# A helical minibinder against a DUF3303 domain-containing protein

The target is a DUF3303 domain-containing protein with this sequence: MLFIVNWTAQPEAERLAAERFLQTRGAPPDGIHLLGRWHAIGSIWGIAVCECDTIEPLARWAHEWADLFVFDIKPAITDEQVGKMLAEYAERQ

The starting design is an 84-residue minibinder: NSPADQDLQAKLFNLVMNVPDDEEKREEMLAKAGEMLKEHPDLSEESKQELISAHKVLLDMPKFKEKPELAEFLLKVIELVKAS

Co-folded model of the target and the binder:
């Protein structure tokens, strides 16, 4: 399962978020394969793409940071999967 | 976990993470969750326990602790999984 993870810092959390990131390197729990992570310049806002076989590690990762971050987490598909889905949709028209 | 079980897990997780503040929309989403589970009668016991465990972790998040109506929604989703 692929996920797009977006986070932003809560207003008062920026210093603590930086400190925790330096201490943990933002490492996800076991069971999450981080494919890429990008941090916005100028504010604590970012995106990651990750892969996992079960959702519990993703829930634990979100919970670990929920005191500091607000999340938007979406299941994702690849370009190949999008192409297949659109072809199937067109066949139903 | 089968690909079909993984797809259901991802969809239910997304549904819970995007729970709306509007009560009518929450009721629609709860009905949708029930339909998804009925369409997936072969959900393994392992996948059910993983869903339940993950959604219980979410109950401790500020979003669900601060808004009893959202916590109630999440608990109802957990009960639907248990009953499936």
């Amino acid at each position: 399962m692929l996920f797009i993870v977006n986070w932003t810092a809560q207003p008062e959390a920026e210093r603590l978020a930086a400190e925790r990131f330096l201490q943990t390197r933002g490492a996800p729990p076991d069971g999450i394969h981080l494919l890429g992570r990008w941090h916005a310049i100028g504010s604590i806002w970012g995106i990651a793409v990750c892969e996992c076989d079960t959702i519990e590690p993703l829930a634990r990762w979100a919970h670990e940071w929920a005191d500091l971050f607000v999340f938007d987490i979406k299941p994702a598909i690849t370009d190949e999967q999008v192409g297949k889905m659109l072809a199937e949709y067109a066949e139903r028209q | 976990n089968s690909p079909a079980d993984q797809d259901l897990q991802a969809k239910l997780f997304n549904l819970v993470m995007n729970v709306p503040d509007d009560e009518e929309k929450r009721e629609e989403m709860l009905a949708k969750a029930g339909e998804m589970l009925k369409e997936h009668p072969d959900l393994s016991e392992e996948s059910k326990q993983e869903l339940i465990s993950a959604h219980k972790v979410l109950l401790d998040m500020p979003k669900f602790k601060e808004k009893p109506e959202l916590a109630e929604f999440l608990l109802k989703v957990i009960e639907l999984v248990k009953a499936s």

All structures here are computed, so every effect on binding is a prediction rather than a measurement.

Helix 1 of the binder lies across both strand and helix residues of the target. Its Q6 hydrogen-bonds to the backbone of target D53, A10 meets target F3 and P75, and F13 sits among target I55, L58, A59 and I73. Helix 3 follows the target helix from I55 to H63, and binder M61 and P62 extend the interface to target A66. Each candidate is made from, and compared with, the best design so far, called the working design.

## Q9L

Q9L is predicted to be damaging. The glutamine in helix 1 rests against target I55. Leucine might seem a natural partner for isoleucine, yet the candidate has no reliable binding pose, which suggests that polarity matters here.

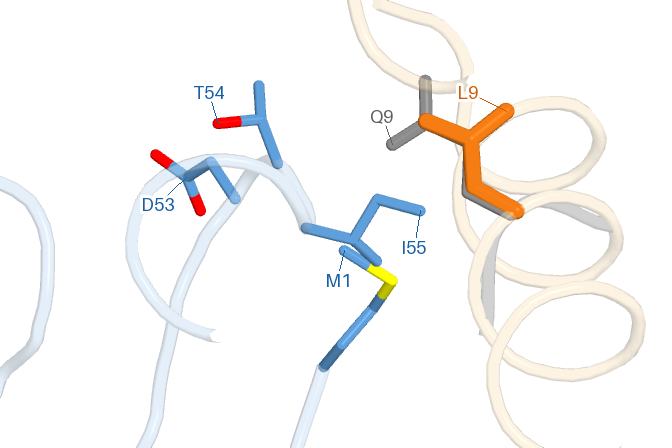
Q9L laid onto the earlier pose, with the old side chain gray, the new one orange, and target M1, D53, T54 and I55 blue. Dashes in these pictures mark polar contacts in a single prediction; the discussion ignores those that don't recur across predictions.

## A10F

Introducing A10F in helix 1 is expected to hurt. Alanine fits against target F3 and P75, whereas the phenylalanine candidate cannot be placed with confidence. There is probably too little room for a ring.

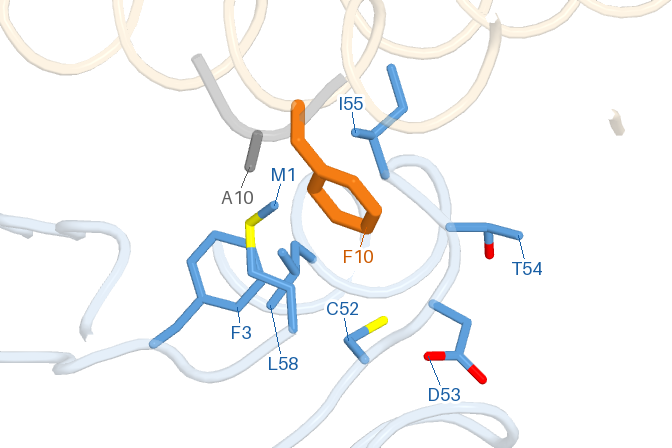
A10F with nearby target residues, including M1, F3, I55 and L58.

## A10V and E50D

Together, A10V and E50D are predicted to be damaging. A10 touches target F3 and P75, and E50 in helix 3 touches target T54. No dependable pose emerges for the pair, and this candidate cannot separate their effects.

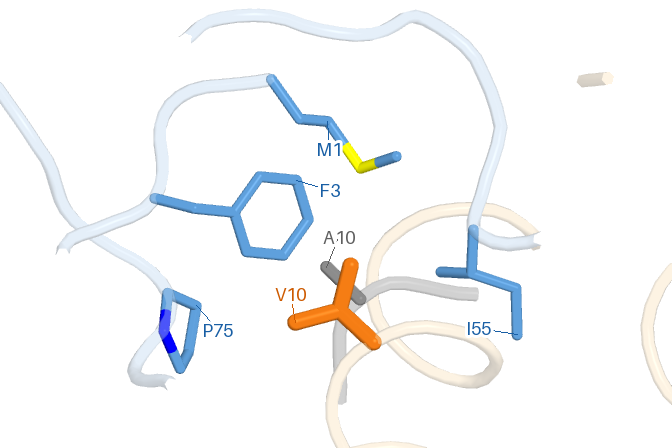
A10V beside target M1, F3, I55 and P75.

## L58I

L58I is predicted to be advantageous and enters the working design. Both side chains contact target A59 from helix 3, while binder D60 gains a hydrogen bond to target H63. Branching closer to the backbone may adjust how the helix sits while preserving the nonpolar contact.

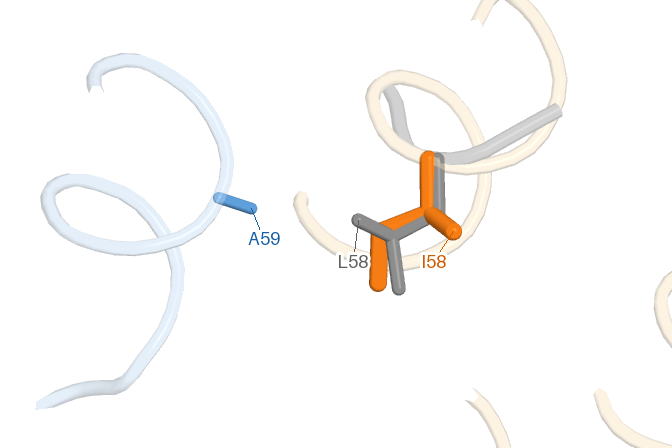
L58I next to target A59.

## Q9H and E50I

Combining Q9H with E50I is expected to hurt badly. In the working design, Q9 touches target I55 and hydrogen-bonds to its backbone, while E50 lies against target T54. The candidate's placement is uncertain; losing either polar side chain could contribute.

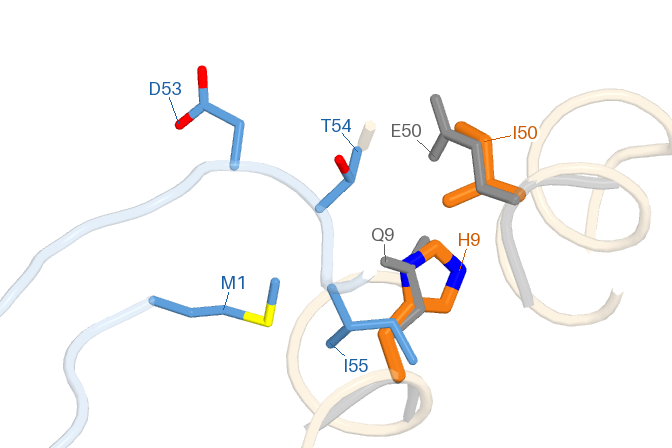
Q9H and E50I overlaid on the earlier pose, near target M1, D53, T54 and I55.

## Q9E and L70H

The pair Q9E and L70H is predicted to be severely damaging. No trustworthy pose remains. Glutamate cannot donate a hydrogen bond as Q9 can beside target I55. L70 in helix 5 has no steady contact with the target, so histidine there might instead disturb the binder's fold.

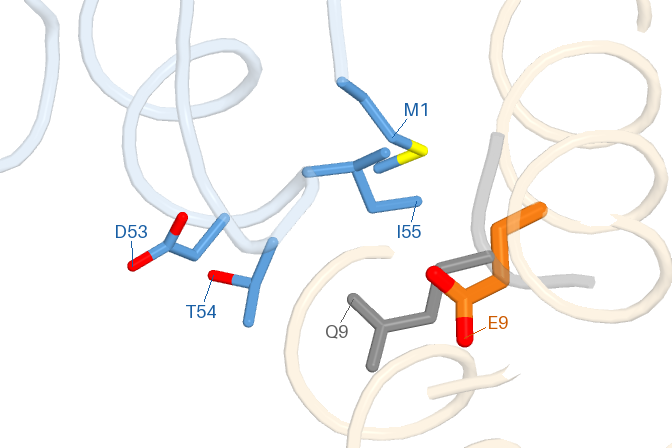
Q9E near target M1, D53, T54 and I55.

## E50D

On its own, E50D is expected to help, and it is carried forward. Aspartate keeps the contact with target T54, adds target I55, and hydrogen-bonds to the backbone of target I55 and E56. Backbone NH groups are typically exposed at the start of a helix, and the shorter carboxylate appears to cap them, outweighing the nearby like charge of target E56. This casts suspicion on A10V in the earlier pair, although the background differs.

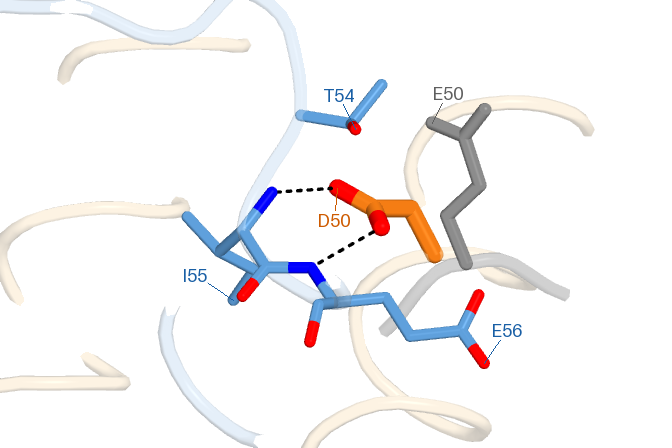
E50D with target T54, I55 and E56.

## M17V and D60F

M17V with D60F is predicted to be highly damaging. M17 in helix 1 only grazes target I73, whereas D60 in helix 3 hydrogen-bonds to target H63. Phenylalanine cannot keep that bond, a plausible reason why no convincing pose is found, though M17V may share the blame.

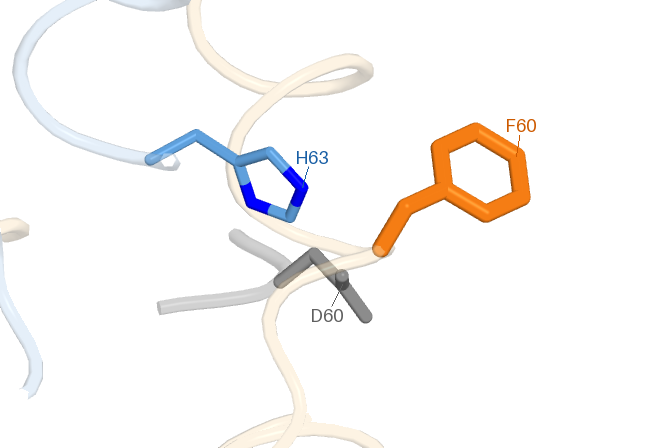
D60F beside target H63.

## D42F and L70V

The candidate carrying D42F and L70V is expected to hurt binding greatly. Neither loop position 42 nor position 70 in helix 5 steadily contacts the target, before or after. Yet binder A10 loses target F3, M61 loses target A66, and D60 loses its hydrogen bond to target H63. An indirect change in the binder's shape may be responsible.

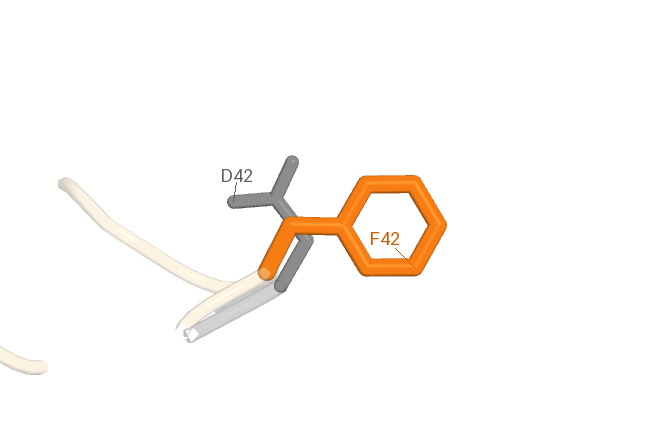
D42F with the old binder laid onto the new pose and no target residue close enough to draw.

## F13L

F13L is predicted to be damaging. The ring in helix 1 spans target I55, L58, A59 and I73, while leucine merely brushes target L58, A59 and I73, apparently underfilling this hydrophobic patch. Binder N1 and Q6 gain contacts at the target's amino terminus, but A10 loses target F3 and N14 loses target P75.

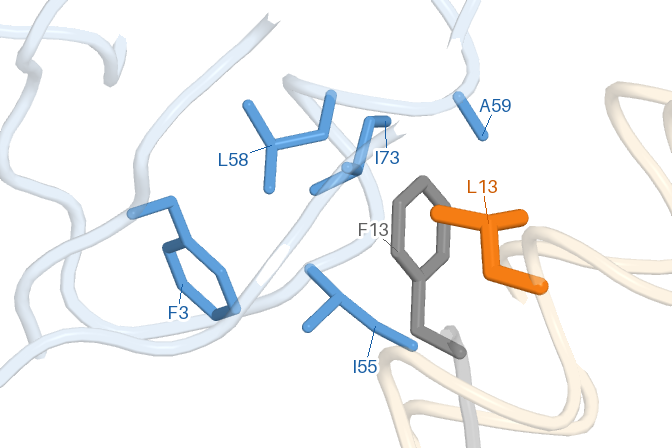
F13L among target F3, I55, L58, A59 and I73.

## D60Y

D60Y is expected to hurt severely. Aspartate lies against target H63 and hydrogen-bonds to it; with tyrosine, the complex is no longer well defined. A compact acceptor seems to suit this histidine much better than an aromatic ring, consistent with the D60F pair.

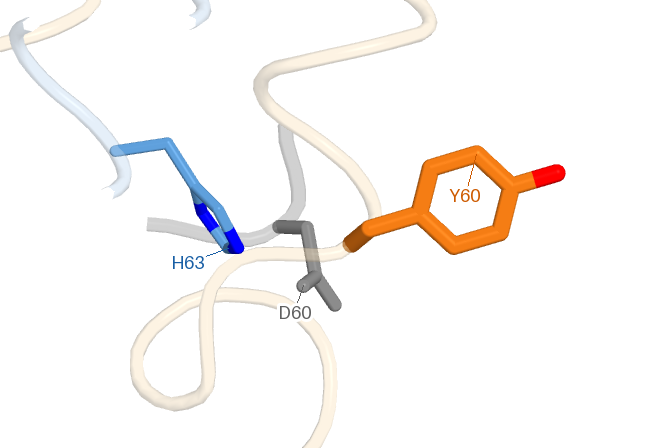
D60Y next to target H63.

## A10W

A10W is predicted to be very damaging. Alanine's contacts with target F3 and P75 give way to an uncertain pose. Every larger residue tried here belongs to a poorer candidate, pointing to a tight steric limit.

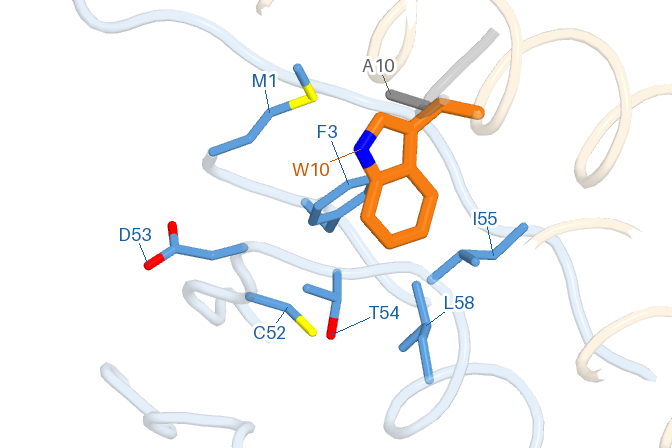
A10W with surrounding target residues, including M1, F3, I55 and L58.

## Q9I and D50H

Making Q9I and D50H together is expected to hurt greatly. Q9 contacts target I55, and D50 bonds to the backbone of target I55 and E56. The candidate docks unreliably, perhaps through loss of the apparent helix cap, loss of polarity at position 9, or both.

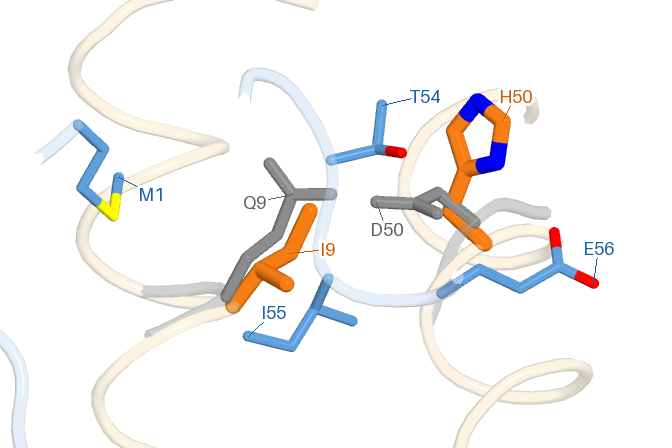
D50H and Q9I near target M1, T54, I55 and E56.

## N1S and Q9E

N1S with Q9E is predicted to be advantageous, and both join the working design. N1 skims target D53 and T54, while serine skims only the former. Position 9 trades packing against target I55 for light contact with target M1 and I55. These contacts do not explain the gain, and neither substitution can take sole credit. Glutamate can evidently be accommodated, making L70H the likelier culprit earlier, albeit in another background.

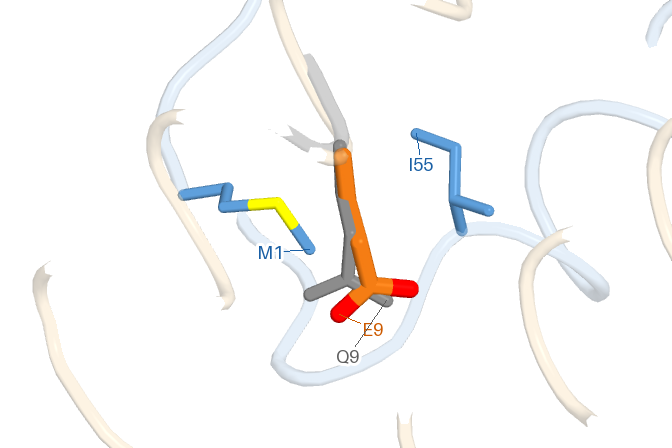
Q9E beside target M1 and I55.

## V57F and F73W

V57F and F73W are together expected to help, and both are kept. In helix 3, phenylalanine retains valine's contacts with target A59, R60 and H63 and also reaches target E56, whose charge no longer lies close to binder D50. Position 73 in helix 5 has no steady target contact with either residue. Broader coverage of the target helix is a reasonable explanation, but an internal effect of tryptophan cannot be excluded.

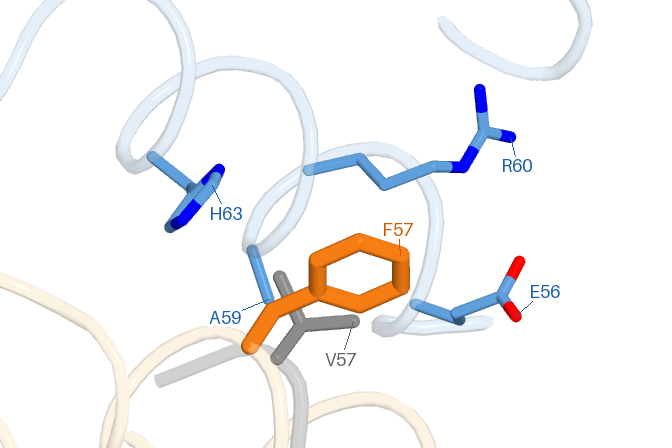
V57F with target E56, A59, R60 and H63.

## E9M and M61S

Pairing E9M with M61S is predicted to be strongly damaging. In the working design, E9 rests on target I55, and loop residue M61 covers target H63 and A66. The candidate has no secure pose. Serine probably lacks methionine's reach, but position 9 also loses its polarity.

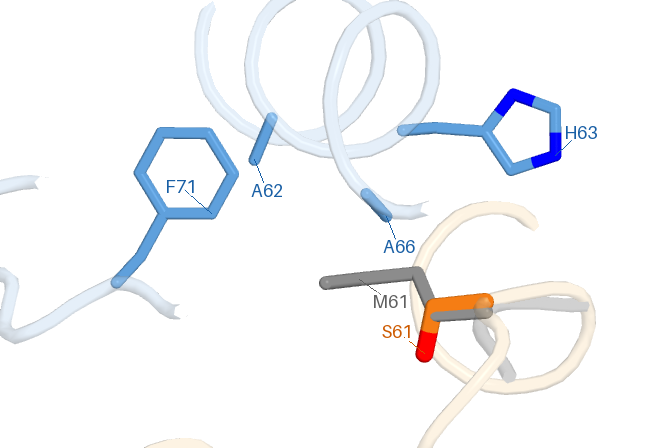
M61S overlaid on the earlier pose, with target A62, H63, A66 and F71.

## N18Y and P62K

N18Y with P62K is expected to hurt badly. N18 in helix 1 hydrogen-bonds to target K74, and P62 at the start of helix 4 contacts target A66. With both replaced, the binder cannot be positioned reliably. Either the lost amide or the loss of proline's rigidity could matter.

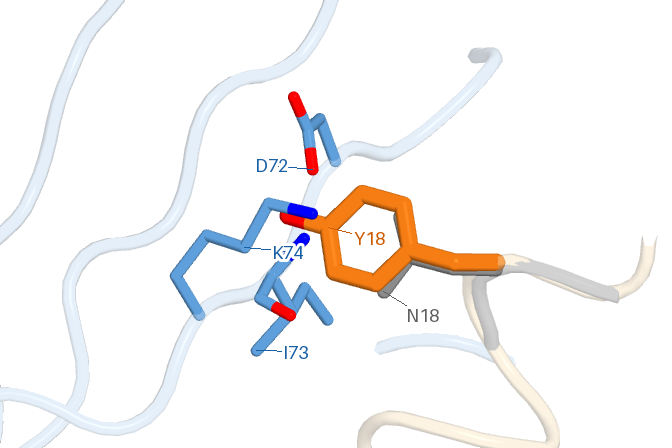
N18Y laid onto the earlier pose, near target D72, I73 and K74.

## The final design

The best design carries N1S, Q9E, E50D, V57F, L58I and F73W: SSPADQDLEAKLFNLVMNVPDDEEKREEMLAKAGEMLKEHPDLSEESKQDLISAHKFILDMPKFKEKPELAEWLLKVIELVKAS

It is predicted to be far better than the starting design, and its interface is modeled with confidence.

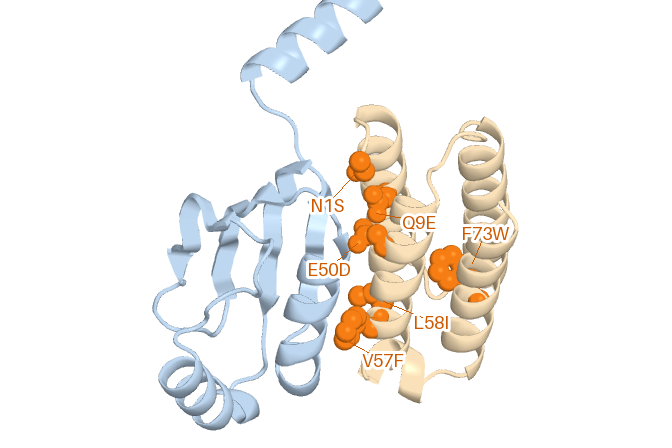
The final complex, with the target pale blue, the binder pale orange, and side chains that differ from the start as orange spheres.

## What this target wants from a binder

On helix 1, the predictions favor a small alanine at position 10 against target F3, and phenylalanine at 13 to fill the patch formed by target F3, I55, L58, A59 and I73. Glutamine or glutamate suits position 9. On either side, binder Q6 and N18 hydrogen-bond to the target's D53 backbone and K74, respectively.

On helix 3, they favor aspartate at 50 for the start of the target helix, isoleucine at 58 against target A59, and aspartate at 60 for target H63. Position 57 has room for phenylalanine, and binder M61 and P62 cover target A66, though these positions are tested only in pairs.

The predictions argue against enlarging position 10, shrinking 13, putting an aromatic ring at 60 or making 9 hydrophobic. They also suggest caution away from the interface, since both candidates that replace binder L70, each alongside another substitution, fare far worse.